# Side-chain substitutions in a minibinder against a Bacteroidota pyrophosphokinase

The target is 2-amino-4-hydroxy-6-hydroxymethyldihydropteridine pyrophosphokinase from Bacteroidota.

Target sequence: MNKIFILLGTNLGERLQQLAKARKKLEQQVGIILQESSIYETAAWGVEDQPAFLNQVILISSPLSAFECLNLTQQIELDLGRIRLKKWGERAIDIDLLYFNDEIINDPNLTIPHPFISERRFTLEPLAEIAPTYIHPVYKKNNVSLLYNCKDELPVKKISNDESYRH

Starting binder sequence: NELDRLVDYTVTIRWRNDPGGPVKLANTVRVTLGEALRHMIAILRTLEEDDIDADVTFRVDGEVVDLEAVRRMQ

The two are predicted to dock like this:
Amino acid sequence: MNKIFILLGTNLGERLQQLAKARKKLEQQVGIILQESSIYETAAWGVEDQPAFLNQVILISSPLSAFECLNLTQQIELDLGRIRLKKWGERAIDIDLLYFNDEIINDPNLTIPHPFISERRFTLEPLAEIAPTYIHPVYKKNNVSLLYNCKDELPVKKISNDESYRH
Amino acid sequence: NELDRLVDYTVTIRWRNDPGGPVKLANTVRVTLGEALRHMIAILRTLEEDDIDADVTFRVDGEVVDLEAVRRMQ
């Protein structure tokens, strides 16, 4: 069984419901969710036409290869985005592969570890929450160290778990 | 044995130079006590080796764990 860290992101419509639908489809098609981070909101307020993103990281156990996972996550993005598009340019859901075991993959269509993990606070915050000691196979630093040294200043706020699941 | 006992385990980390910064919470529903202890040791080792200036709190079944006791296991 392979260990896969996946970043979910959405800024469209019922954002919490979109994340839940993505998790459900990933469990149906990709594998068993072992861990879920809290949900984080970016602090990019102040622009009327740009709703804040919600992000979450999950850990999945799967028998699938990295390329099989990529194909399925891309299909899930299309299925959920096609259902939810009200106008062009909206992003219903983003599903990104962050780590696949401790593997390094450099393919034109798939880079593992994800190339921007160390540069994005909205990725590192949820990732370090659930896997603080997991070692990035290229940088040889764990996620809590990457977060501590992250230079991305975009504010990220954890939202309440009660808000995410109680309603 | 005691290390095989399932517990509710929580980690909280806060950067001392950013008091409004991230608070990490590992919401593991249940893990063995042995798994929790290994994770505590790995966290403390990382903070020391990478010179991370942070406050960390571990809780087992809601009770705060003595950090000096964990450090002595290293």

Every structure and binding effect described here is computed rather than measured.

## D51M

Where D51M is made, the binder's predicted affinity falls far below that of the starting design. The binder's loop residue D51 only grazes target Y148, and with methionine there the complex cannot be modelled reliably. So marginal a contact does not explain the loss. The starting design remains the parent, the best sequence so far and the one from which the next mutant is made.

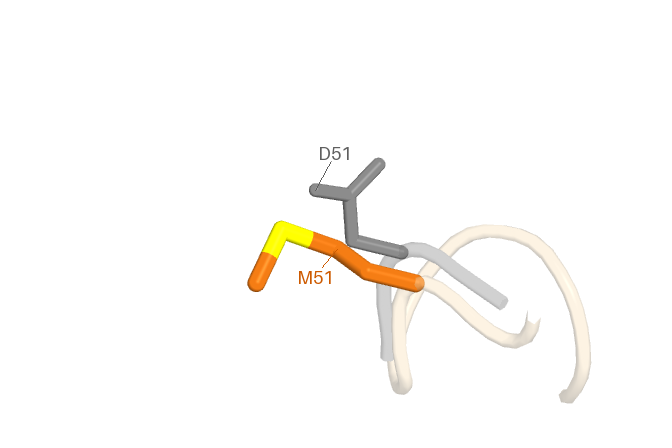
D51M is shown with the mutant laid onto the parent's pose, the old side chain gray and the new one orange, and no target residue (blue in close-ups) near enough to draw. The close-ups each come from a single predicted structure, whose polar contacts are dashed; the text counts only contacts that most of the models share.

## W15L and A26E

Together, W15L and A26E make predicted binding much stronger. On the binder's first strand, W15 lies against target V144, L147 and Y148, whereas the smaller leucine keeps only L147. On the second strand, A26 brushes target E129, and the glutamate brushes both E129 and K158.

Elsewhere, binder I13 now meets target P132, binder N17 meets target Y148, and binder D18 forms a salt bridge with target R121, while binder K24 loses its bridge to target E125. Removing the bulky indole may let the first strand settle closer, but neither substitution can be credited alone. The double mutant becomes the parent.

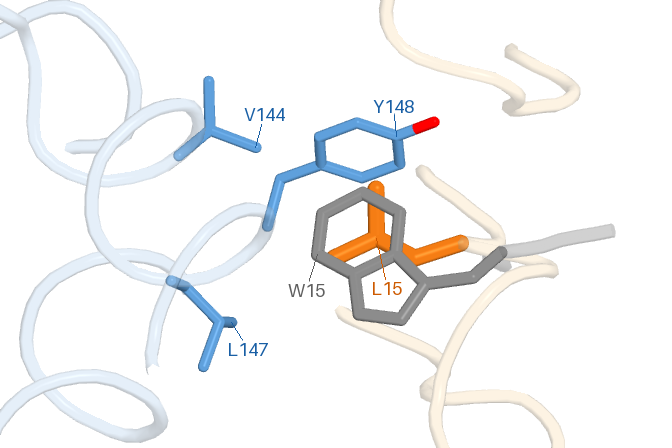
W15L is shown with target V144, L147 and Y148.

## D51E

The sequence containing D51E is predicted to bind about as tightly as the parent, and is not carried forward. Glutamate, like aspartate, only skims target Y148, and binder D18 comes near the like-charged target E125 at no evident cost. Set beside D51M, this suggests that the loop prefers an acidic, or at least polar, residue at position 51.

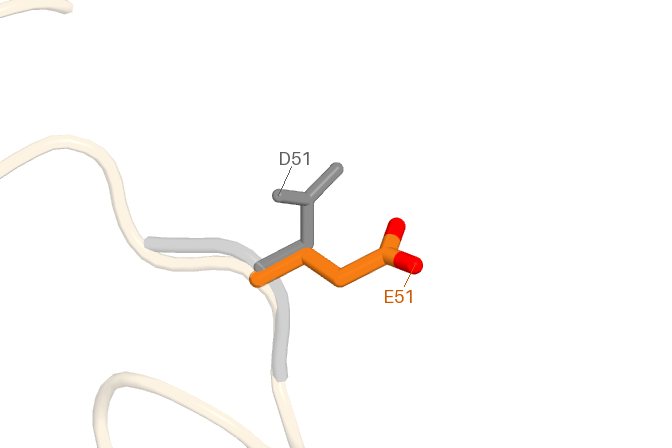
D51E is shown with no target residue close enough to draw.

## T46Q

With T46Q on the binder, predicted binding is sharply down against the parent. T46, in the binder's first helix, rests against target N142 and hydrogen-bonds to it, but the mutant finds no dependable placement. Glutamine can also form hydrogen bonds, so the likely difficulty is its length and flexibility in a site suited to a short, branched side chain. T46 is retained.

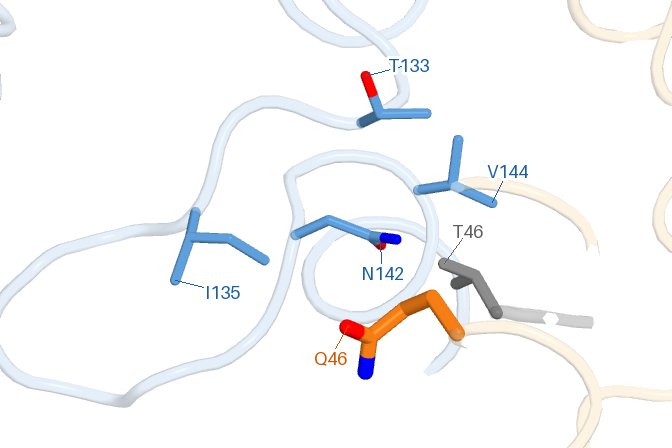
T46Q is shown with target T133, I135, N142 and V144.

## D53N

Where D53N is made, modelled affinity is essentially preserved. Either loop residue lies against target Y148 and makes a backbone hydrogen bond to it, an arrangement that seems not to need a charged side chain. Binder A42 loses touch with target T133 without apparent penalty. The parent is unchanged.

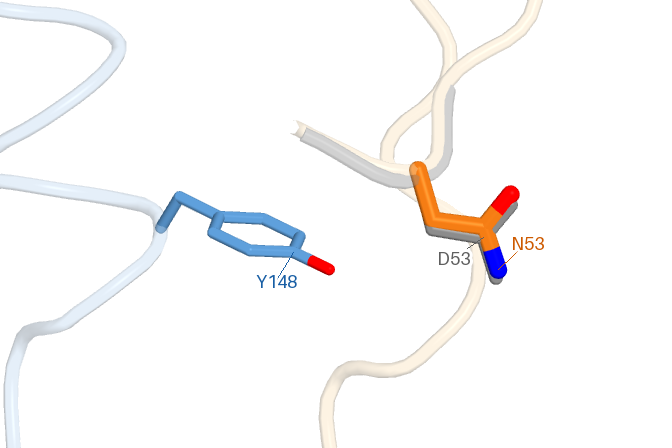
D53N is shown beside target Y148.

## D50T

D50T makes predicted binding weaker. From the binder's first helix, D50 forms a salt bridge with target K141 and both touches and hydrogen-bonds to target S145. Threonine, uncharged and shorter in reach, keeps only the packing against S145.

Binder T46 and D53 also lose their hydrogen bonds to target N142 and Y148, respectively, and binder A42 parts from target T133. The carboxylate thus appears to hold this stretch of the interface in register, and D50 is kept.

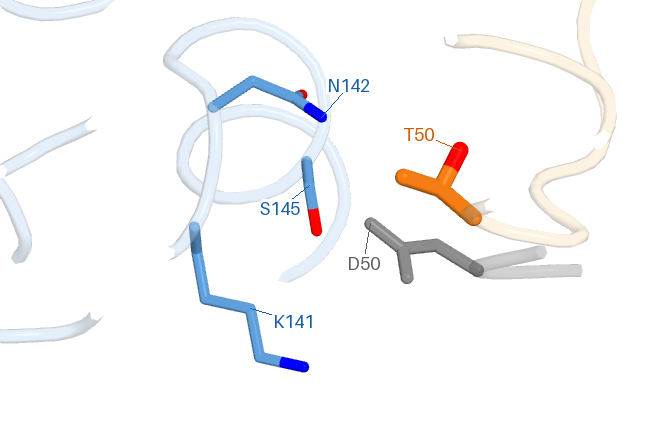
D50T is shown with target K141, N142 and S145.

## K24T

The sequence containing K24T is predicted to bind the target more tightly. In the parent, binder K24 no longer pairs with target E125 and only just reaches target K158, as does the threonine. The contacts therefore do not explain the gain. Removing a positive charge near K158 may help, as may threonine's preference for strands. This mutant becomes the parent.

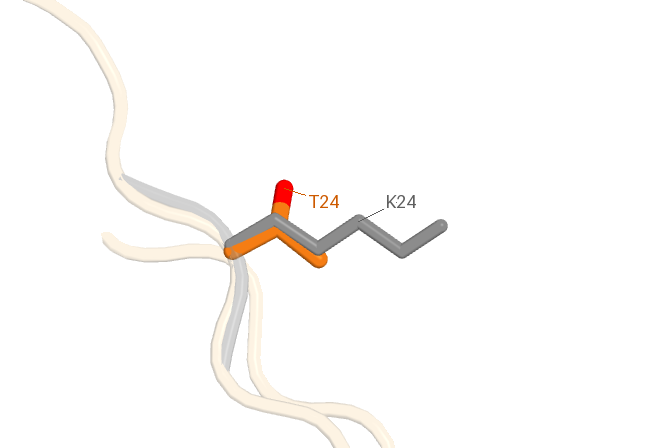
K24T is shown with no target residue within drawing distance.

## A69T

With A69T on the binder, computed binding is about level with the parent. Position 69 lies in the binder's second helix, where neither alanine nor threonine makes a lasting contact with the target. The substitution is not carried forward.

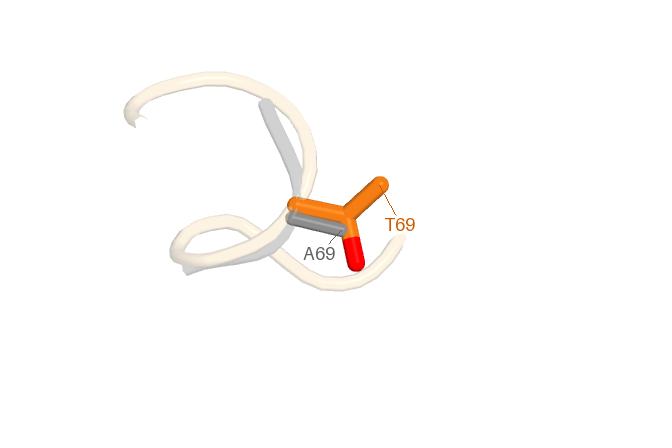
A69T is shown with no target residue near enough to appear.

## D50L

Where D50L is made, predicted affinity drops steeply, and the mutant has no well-defined position on the target. Leucine resembles aspartate in its branching but can supply neither the salt bridge to target K141 nor the hydrogen bond to target S145. As with D50T, the missing polar interactions are the probable cause, and the parent stands.

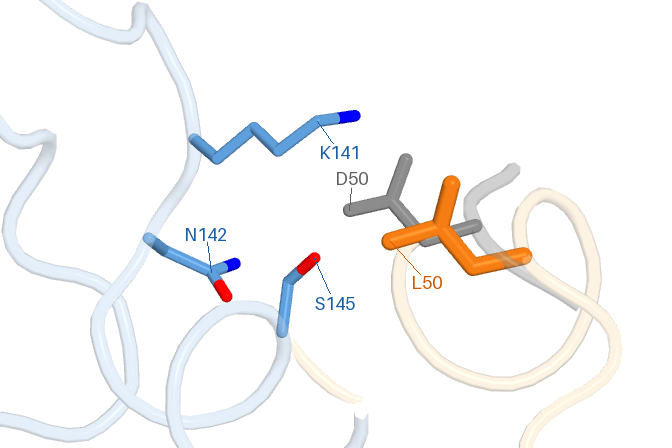
D50L is shown with target K141, N142 and S145.

## L25F

L25F makes modelled binding much weaker. L25, on the binder's second strand, nestles against target A128, E129 and L147. Phenylalanine keeps these neighbours and adds target E125, but packing is lost between binder D50 and target S145, and between binder I52 and target V144. The larger ring may wedge the surfaces apart, so that a local contact comes at the expense of the overall fit. L25 is retained.

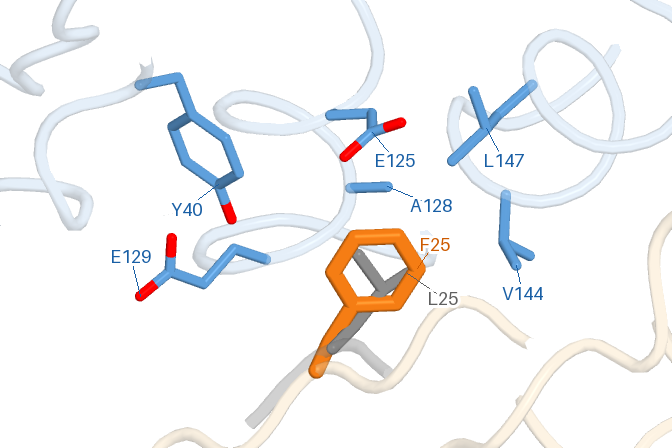
L25F is shown with target Y40, E125, A128, E129, V144 and L147.

## D18Q and D50R

The sequence containing D18Q and D50R is predicted to bind far more loosely, and is set aside. In the parent, binder D18 and D50 form salt bridges with target R121 and K141, respectively. The mutant lacks both carboxylates and yields no trustworthy complex. Arginine at position 50 would plausibly repel K141, although this mutant alone cannot apportion the loss.

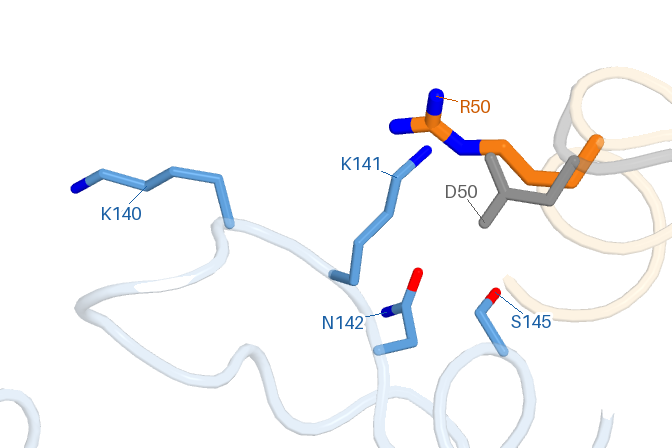
D50R is shown with target K140, K141, N142 and S145, the mutant laid onto the parent's pose.

## D18Q

With D18Q alone on the binder, predicted binding is up on the parent. This loop residue's salt bridge with target R121 gives way to a hydrogen bond, and the glutamine also lies against target Y148 and hydrogen-bonds to its backbone. Binder P19 gains contact with target R121 and E153, while binder D50 and I52 lose their packing against target S145 and V144, respectively.

A longer amide that both donates and accepts hydrogen bonds seems worth more here than a charge. The result also points to D50R as the damaging substitution in the preceding pair. The D18Q mutant becomes the parent.

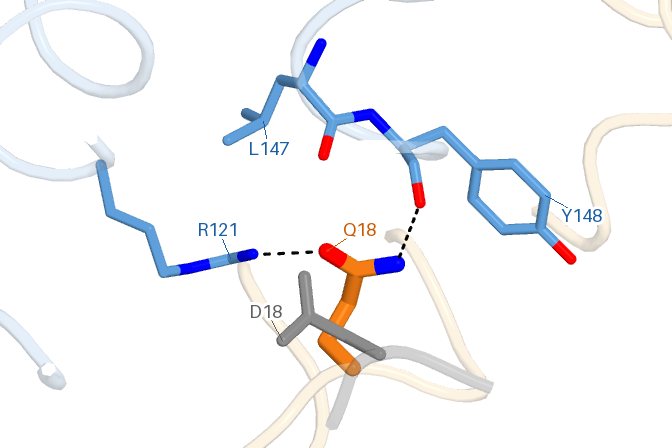
D18Q is shown with target R121, L147 and Y148.

## V23H

Where V23H is made, predicted affinity declines. V23, on the binder's second strand, sits against target E125. Histidine keeps that contact and adds a hydrogen bond to E125, and binder D50 regains its packing against target S145. These gains do not account for a loss, which may instead reflect valine's compactness and strand preference. V23 is kept.

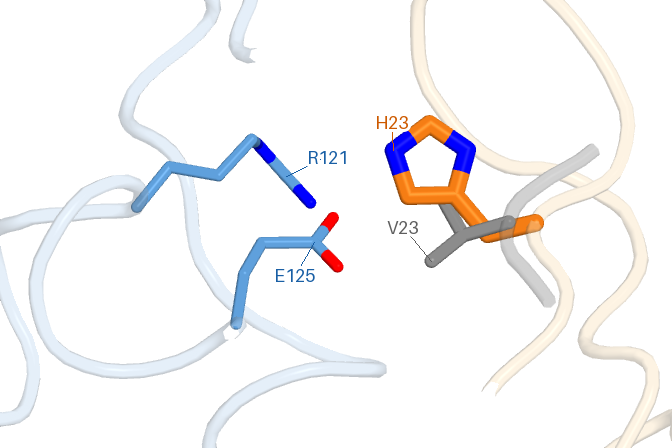
V23H is shown with target R121 and E125.

## N17R

N17R makes no appreciable difference to predicted binding. In this parent, the binder's loop residue N17 has only a glancing contact with target Y148, and arginine does no more. Binder I52 recovers contact with target V144, without evident benefit. The parent is unchanged.

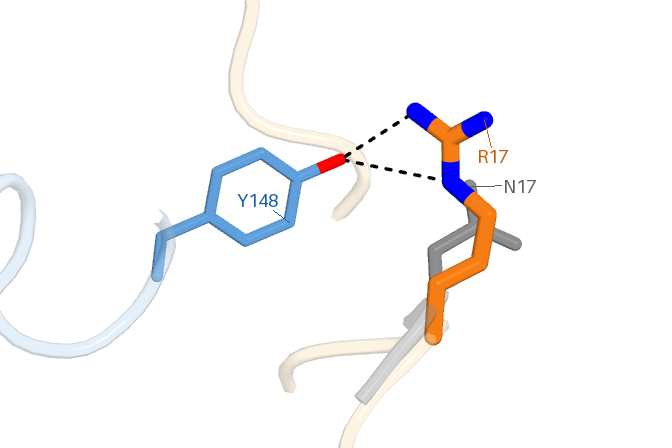
N17R is shown beside target Y148.

## H39E and D50R

The sequence containing H39E and D50R is expected to bind much more loosely, and neither substitution is kept. In the binder's first helix, H39 lightly touches target P132 and T133, while D50 engages target K141 and S145. The mutant cannot be placed with any certainty. D50R is the likelier cause, given the other results at that position, but the effect of H39E is not isolated.

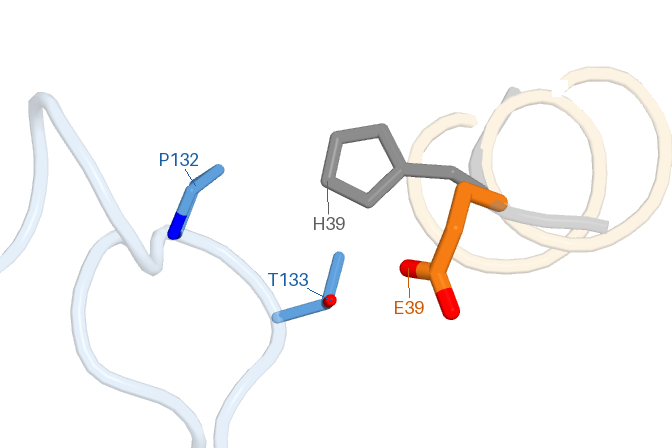
H39E is shown with target P132 and T133, the mutant laid onto the parent's pose.

## N27Q and D50R

With N27Q and D50R on the binder, predicted binding is far below that of the parent. N27, on the binder's second strand, hydrogen-bonds to target Q35 and rests against target I130. The mutant docks differently: its Q27 meets target R84 and hydrogen-bonds to the backbone of target L85, while its R50 pairs with target E77, leaving K141 and S145 behind. Charge reversal at position 50 probably disfavors the original site, though a contribution from N27Q cannot be excluded. The parent is retained.

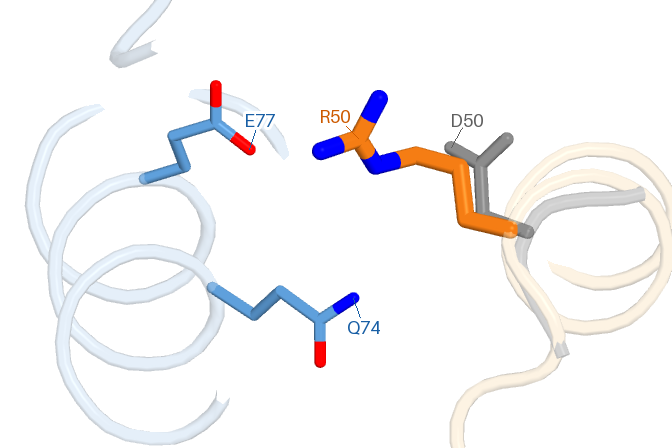
D50R is shown with target Q74 and E77, the parent laid onto the mutant's pose.

## The design carrying W15L, D18Q, K24T and A26E

The highest-ranked design of the series carries W15L, D18Q, K24T and A26E. It is predicted to bind far better than the starting design, through a confidently modelled interface.

Final binder sequence: NELDRLVDYTVTIRLRNQPGGPVTLENTVRVTLGEALRHMIAILRTLEEDDIDADVTFRVDGEVVDLEAVRRMQ

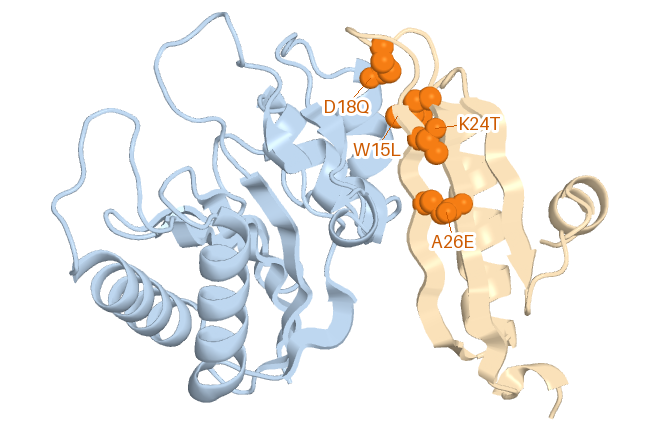
The whole final complex is shown with the target pale blue, the binder pale orange, and side chains that differ from the start as orange spheres.

## What the predictions favor

The predictions favor short polar side chains at two sites on the binder's first helix: aspartate at 50, facing target K141 and S145, and threonine at 46, facing target N142. Around them, binder A42 and I43 cover target P132 and T133, and binder I52 and D53 lie against target Y148.

On the strands, compact nonpolar residues carry the packing. Binder I13, L15 and L25 cover the surface formed by target A128, P132, V144, L147 and Y148, although the benefit of L15 is seen only together with binder E26. Binder V23 rests against target E125, and binder N27 hydrogen-bonds to target Q35. Neutral polar residues are preferred to the original charged ones at binder position 18, where glutamine links target R121 and Y148, and at 24, where threonine hardly meets the target.

The substitutions to avoid, by these predictions, are those that remove or reverse the charge at binder position 50, put glutamine at 46, introduce rings at 23 or 25, or place methionine at 51. D51E, D53N, N17R and A69T are tolerated but bring no predicted gain.